The target is a zinc-finger domain-containing transcription factor from Bacillota, possibly a single domain of it: MVFCPFCEGQGLICKADIVGKNIQIYICEECDSMWKTPKIEKENCYGFGDFMKEIGLKGLWSELQNVERL

The starting binder is a 124-residue nanobody: QVQLVESGGGLVQAGGSLRLSCAASRRIFVAHNIAWFRQAPGKEREFVAKIDSRYGTTTYGDSVKGRFTISRDKGKNTVYLQMDSLKPEDTAVYYCAARGAFTSSIEEEYFKYWGQGTQVTVSS

Folding the sequences together gives this model.
């Protein structure tokens, strides 16, 4: 298990694939902080919603597939 | 299992005040932005106010700006909506809702958790 650095031990990090984009991300299942690599640190995170909008998507969890906790 | 619980609704005269409470689980409170929505009979649900988890920043719908104040008590995992200068048009079921703190949208489809609602009725 990998814990989100922002959630005071309440959020777990998942690996997920973005539907239709051939991109894998790492994302907190509670707060939607995300990373492009498995190196989970406060300094290298993105906002899921903002990232997804930049690639033409809405930023909904239904746009993720193969979701699996680390 | 219930993760958000609204309370404090009731009947009030126009010009009066009410304070709503949204009690959240610790998991929801620390990881999410919490917002209030409302739905009047025959109308679509509308955004009322939001407080950001990380920075405490507040956002208000145009129809309530200047009259309503959203706040939180971190020790009680609770978000409040102080409603002043109430009008009959504020009559609605008020819902507490939560979305991940790192998502910026106020559209209701982004909110993962919803309370059951509390009725506010403002008589003329």
């Amino acid at each position: 298990m990998v814990f989100c650095p922002f959630c005071e031990g309440q959020g777990l990090i998942c690996k997920a694939d973005i539907v239709g984009k051939n991109i894998q991300i790492y994302i907190c299942e509670e707060c939607d902080s995300m990373w492009k690599t498995p190196k989970i640190e406060k300094e290298n995170c993105y906002g899921f919603g903002d990232f997804m909008k930049e690639i033409g998507l809405k930023g909904l969890w239904s746009e993720l597939q193969n979701v699996e906790r680390l | 299992q219930v993760q958000l619980v609204e309370s404090g609704g009731g009947l009030v005269q126009a010009g009066g005040s009410l304070r709503l409470s949204c009690a959240a689980s610790r998991r929801i409170f620390v990881a999410h932005n919490i917002a209030w929505f409302r739905q009047a009979p025959g109308k679509e649900r509308e955004f009322v106010a939001k407080i950001d988890s990380r920075y405490g920043t507040t956002t208000y719908g145009d129809s309530v700006k200047g009259r309503f104040t959203i706040s939180r008590d971190k020790g009680k995992n609770t978000v409040y909506l102080q409603m002043d200068s109430l009008k009959p048009e504020d009559t609605a079921v008020y819902y507490c809702a939560a979305r991940g703190a790192f998502t910026s949208s106020i559209e209701e489809e982004y909110f993962k958790y919803w309370g059951q609602g509390t009725q506010v009725t403002v008589s003329s």

The site consists mostly of target loops around F6 to Q10, E29 to C31, C45 to G47 and K58 to L60, with D32 and S33 on a strand. It mixes acidic side chains, exposed backbone and small nonpolar patches. The binder's CDR1 lies against target E8, Q10 and E30, while CDR3 pairs with the backbone of target C31 and reaches across to L60.

Numbering is sequential along each chain and follows no antibody scheme. All substitutions are in the binder, and each round is compared with the working design, the best so far. Every structure here is a prediction, and every outcome is computed from those predictions rather than measured.

Round 1 combines A31S with F102M and scores below the starting design. The original A31 rests against target C7, E30 and C31, and F102 spreads over target F6, C31 to S33, C45 and G47. The variant cannot be placed reliably, so its new contacts are unknown and neither substitution can be singled out.

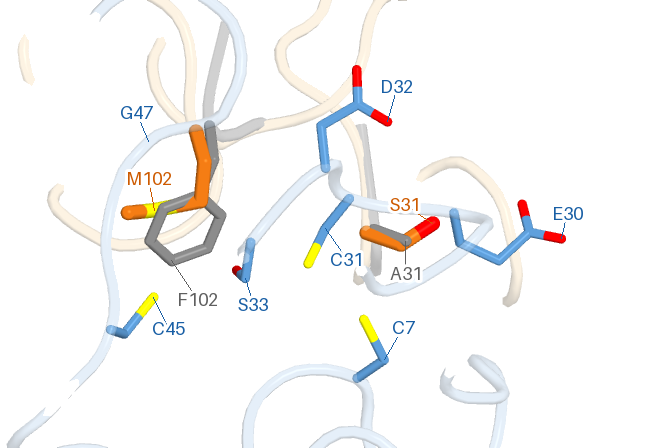
F102M and A31S beside target C7, E30 to S33, C45 and G47, with old side chains gray, new ones orange and target residues blue. Only one of the repeated predictions is pictured each time, with dashes for its possible hydrogen bonds; some don't hold up in repeat predictions, and the text doesn't count them.

Round 2 makes A31S alone, and predicted affinity falls sharply. No dependable binding geometry emerges. Serine adds a hydroxyl where alanine's methyl meets target C7 and C31, and in this background the polar group may be costly to bury.

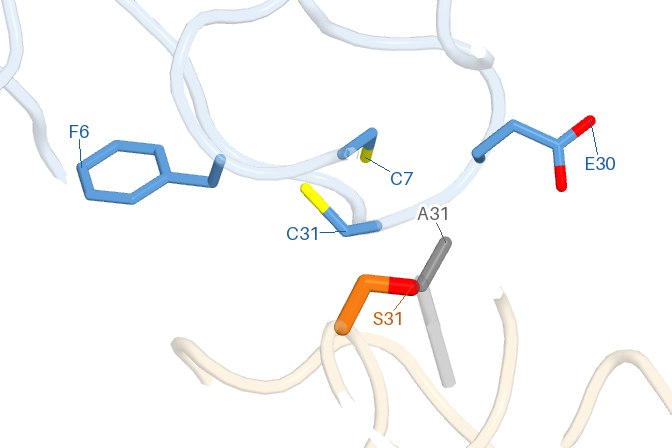
A31S with target F6, C7, E30 and C31.

In round 3, R26I, T103K and Y110I together rank far lower. R26 had a salt bridge to target E8, T103 a hydrogen bond to target D32, and Y110 a hydrogen bond to the backbone of target K58. Isoleucine side chains offer neither charge nor hydrogen bonding, a plausible cost, though the variant's placement is uncertain.

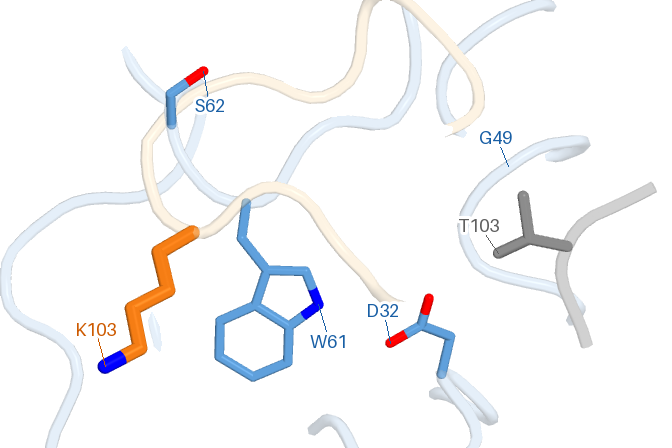
T103K, overlaid on the earlier design's pose, with target D32, G49, W61 and S62.

Round 4, K112R, scores below the working design. The lysine forms a salt bridge with target D32 and hydrogen bonds to the backbone of target E29 and E30. Arginine keeps the charge but gives no trustworthy complex, suggesting that its broad, flat tip fits this spot less well than a compact amine.

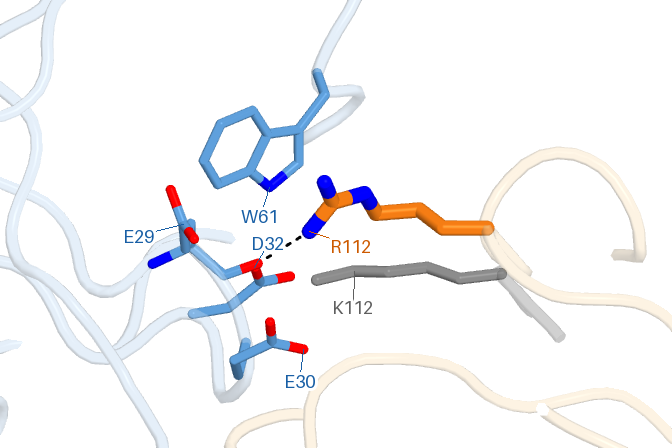
K112R near target E29, E30, D32 and W61.

Round 5 pairs R27K with A31S and ranks lower. R27 lies along target Q10 and forms a salt bridge with target E30. Lysine could do likewise, but the model is too uncertain to show it. The serine, already unfavorable alone in this background, may account for the drop.

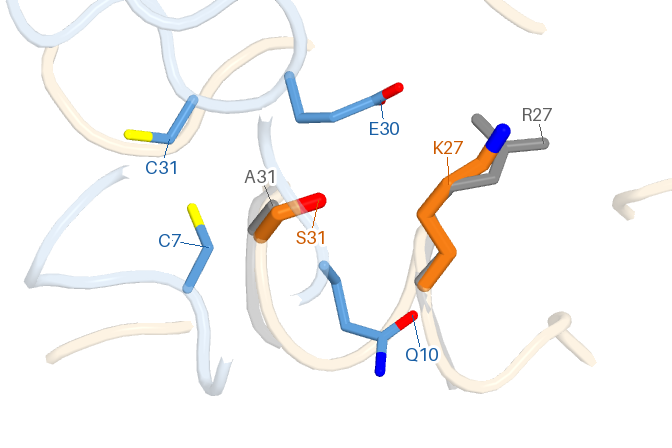
A31S and R27K with target C7, Q10, E30 and C31.

With G100E in round 6, predicted affinity falls steeply. G100 only grazes target E30, C31 and D32. The variant has no settled placement, but glutamate would bring bulk and negative charge close to those acids, making repulsion a likely cause.

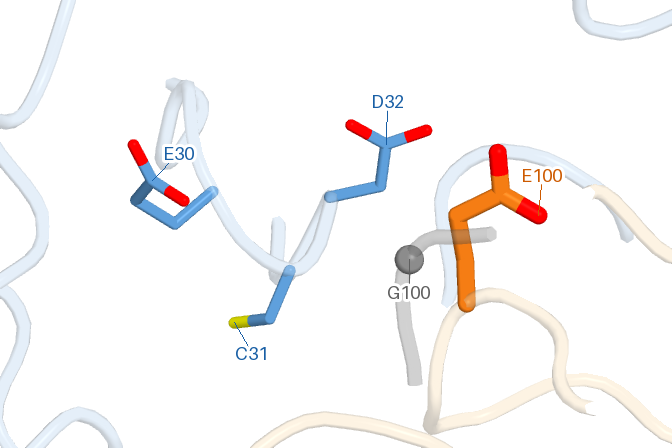
G100E beside target E30, C31 and D32.

Round 7 introduces R27K, G100P and F102M, and predicted affinity rises, so all three enter the working design. K27 preserves arginine's contacts with target Q10 and E30. P100 presses against target C31 and D32, which glycine hardly reached. M102 gives up the ring's contacts with target F6 and C45, but keeps the backbone hydrogen bond to C31 and adds another to target G49.

Elsewhere, binder R54 gains a hydrogen bond to target S33, while binder A31, Y110 and K112 lose contacts with target C7, G59 and the E30 backbone, respectively. Proline may fill space and stiffen CDR3 without adding charge, but the gain belongs to the set.

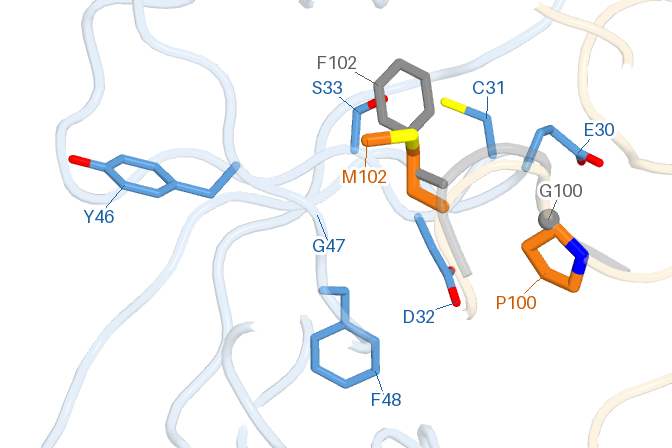
F102M and G100P with target E30 to S33 and Y46 to F48.

Round 8 makes R26Y, which ranks about level and is not kept. Tyrosine replaces the salt bridge to target E8 with a hydrogen bond and lies against E8 and Q10. Binder A31 regains target C7, while binder V30 and M102 lose their packing against target E8 and C31, respectively. The exchanges appear to cancel.

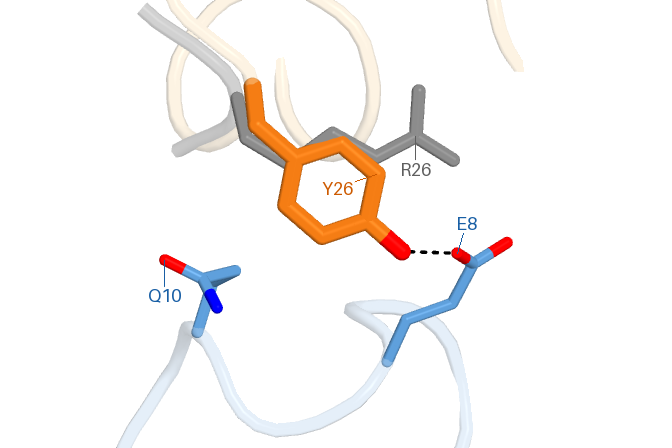
R26Y with target E8 and Q10.

Round 9 combines R26Y with A31S and scores above the working design, so both are carried forward. Y26 behaves as in round 8, and S31 touches target C7 as well as E30 and C31. Since tyrosine alone was neutral, the serine seems to make the difference, although it was harmful in the starting design. Its value apparently depends on the surrounding substitutions, in a way the contacts do not explain.

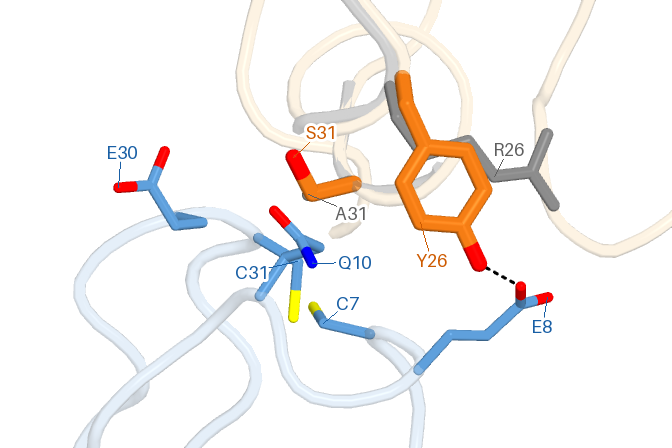
A31S and R26Y beside target C7, E8, Q10, E30 and C31.

In round 10, Y26F, S104N and Y110R score far below the working design. The complex cannot be modelled with confidence. Phenylalanine lacks the hydroxyl that probably bonds to target E8, and arginine puts a positive charge where Y110 lay against target K58 and L60. Either could hurt, whereas S104 had only brushed target D50 and K53.

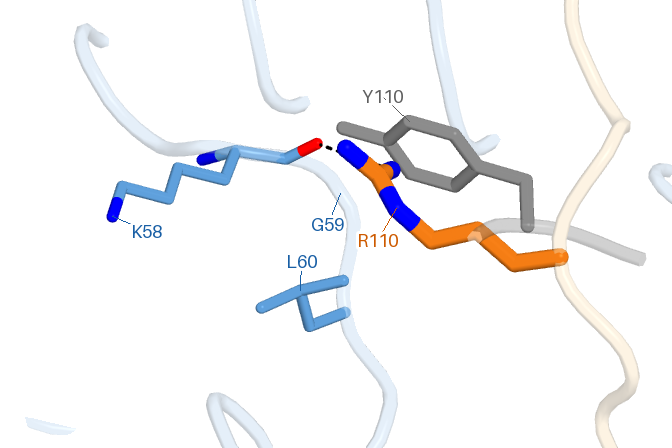
Y110R with target K58, G59 and L60.

Round 11, S104K with K112Y, ranks far lower. By now S104 is peripheral and K112 has no persistent target contact, and the variant's position is unresolved, so contacts do not explain the loss. Moving a positive charge away from target D32 and toward target K53 is one possible cause.

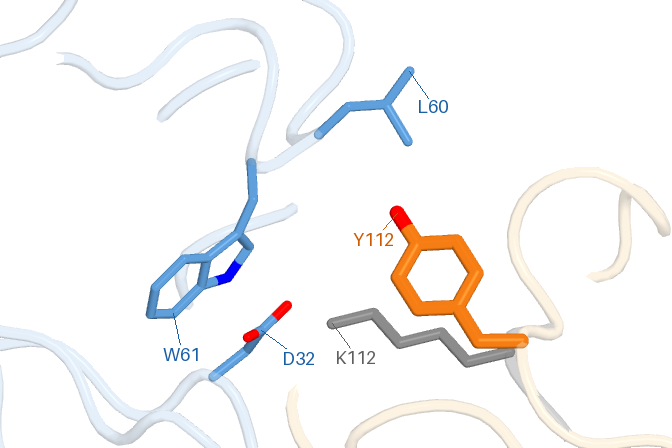
K112Y, superimposed on the earlier design's pose, with target D32, L60 and W61.

Round 12 makes Y26R, A101F and M102F, and predicted affinity falls a long way. R26 recovers its salt bridge to target E8, and F102 reaches target C45. However, F101 loses alanine's backbone hydrogen bond to target C31, and binder R54 lets go of target S33. New contacts from binder S104, E109 and K112 to target K53, L60 and D32 do not compensate. A bulky ring at 101 may disturb the backbone pairing, though it is not tested alone.

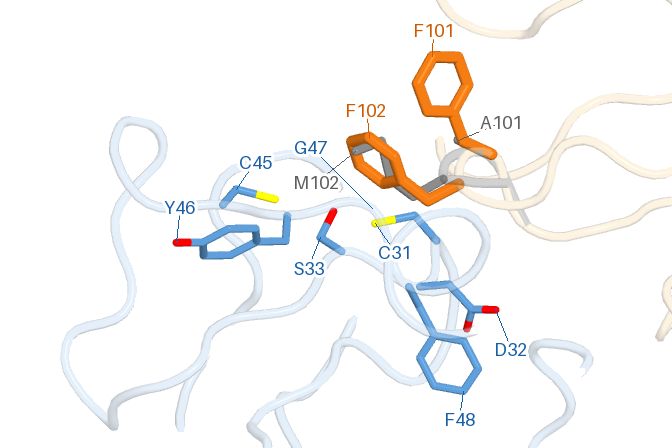
M102F and A101F with target C31 to S33 and C45 to F48.

Round 13, R99N, ranks higher and joins the working design. Neither arginine nor asparagine holds a steady contact with the target. The interface even loses the packing of binder V30 on target C7 and of binder S31 on target C31, along with M102's backbone bond to target G49. The contacts do not explain the gain, which might come indirectly through the shape of CDR3.

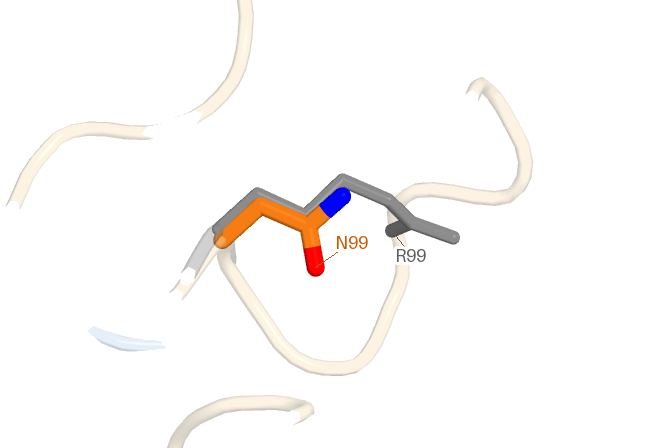
R99N, with no target residue close enough to be drawn.

In round 14, V30L, P100K and E109R score far below the working design. Binder V30 had rested on target E8 and Q10, P100 on target C31 and D32, and E109 had a salt bridge to target K58. The new arrangement is uncertain, but reversing the charge opposite K58 and removing proline's constraint are both plausible costs.

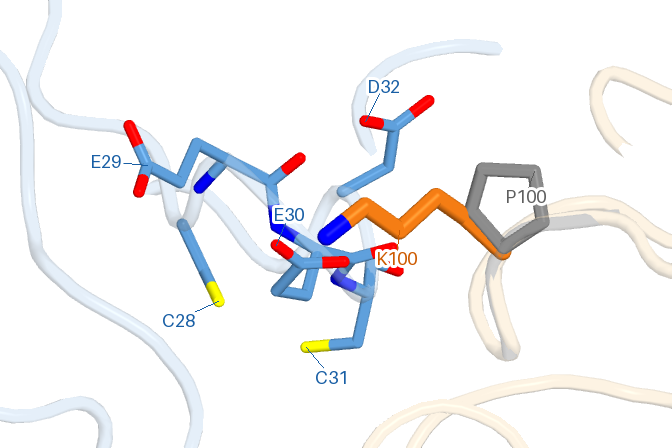
P100K, laid onto the earlier design's pose, with target C28 to D32.

Round 15 brings Y26N, P100N and K112L, and predicted affinity falls heavily. No reliable complex is found. The set removes the ring against target E8 and Q10, the proline against target C31, and the salt bridge that K112 again makes to target D32 in the working design. Their separate shares are unknown.

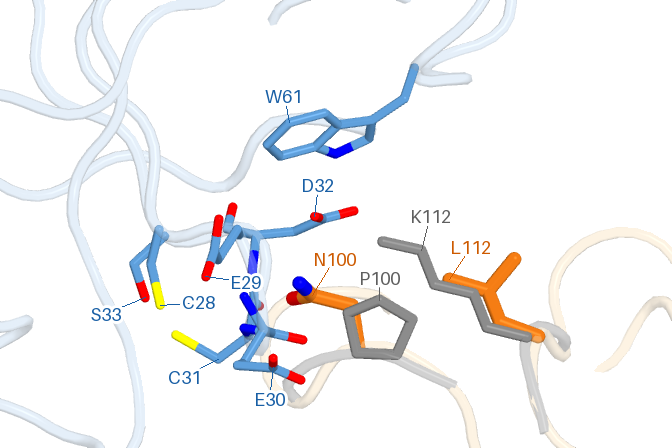
P100N and K112L, overlaid on the earlier design's pose, with target C28 to S33 and W61.

Round 16, with K27R, S31T and P100G, ranks far lower. R27 keeps the salt bridge to target E30, T31 keeps serine's contacts with target C7 and E30, and binder T103 gains a hydrogen bond to target D32. The clearest loss is at 100, where glycine only skims the surface that proline sat against. That points to proline's packing and rigidity, although the other substitutions may contribute.

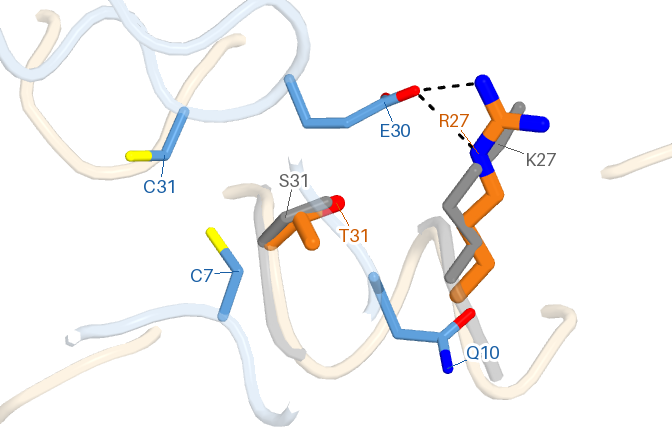
S31T and K27R near target C7, Q10, E30 and C31.

Round 17 combines R54Y, S104E and Y113F and scores below the working design. Y54 stays against target F6 and reaches C31, as does binder M102, but the hydrogen bond to target S33 is gone. E104 places an acid near target D50, and F113 loses tyrosine's faint contact with target E30. The added packing seems not to repay the lost bond and possible repulsion.

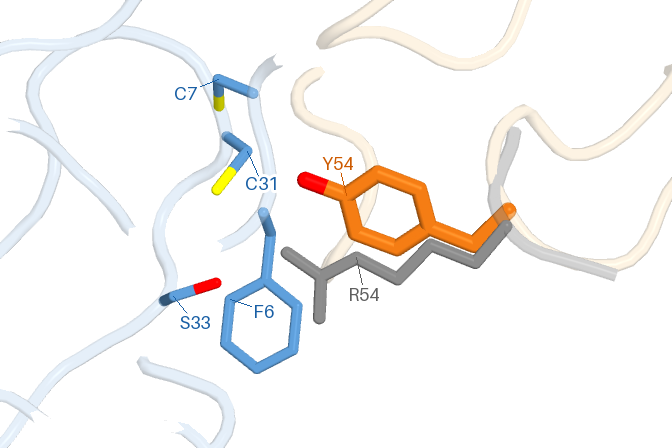
R54Y with target F6, C7, C31 and S33.

The best design overall is that of round 13, carrying R26Y, R27K, A31S, R99N, G100P and F102M: QVQLVESGGGLVQAGGSLRLSCAASYKIFVSHNIAWFRQAPGKEREFVAKIDSRYGTTTYGDSVKGRFTISRDKGKNTVYLQMDSLKPEDTAVYYCAANPAMTSSIEEEYFKYWGQGTQVTVSS

It ranks far higher than the start, and its predicted interface is moderately confident.

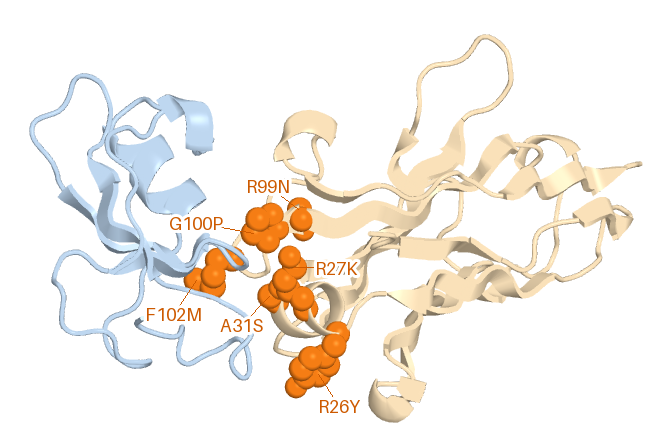
The whole final complex, with the target pale blue, the binder pale orange and side chains that differ from the start as orange spheres.

Against this target, the predictions favor a CDR3 whose backbone pairs with target C31, using proline at binder position 100, a small alanine at 101 and methionine at 102. Around that core they favor matched charges: binder K27 opposite target E30, K112 opposite target D32, and E109 opposite target K58. Side chains that both pack and hydrogen bond complete the interface, with binder Y26 at target E8, H32 at target E30, R54 at target F6 and S33, and Y110 at target K58 and L60. Asparagine is preferred to arginine at 99, and serine at 31 is favored only in the company of the substitutions at 26, 27, 100 and 102.

The predictions disfavor glutamate at 100 and even the conservative arginine at 112, each tested alone in the starting design. On the weaker evidence of combined substitutions, they also argue against removing P100, adding bulk at 101, placing positive charge near target K58, and stripping the hydrogen-bonding groups from 26, 54 or 110.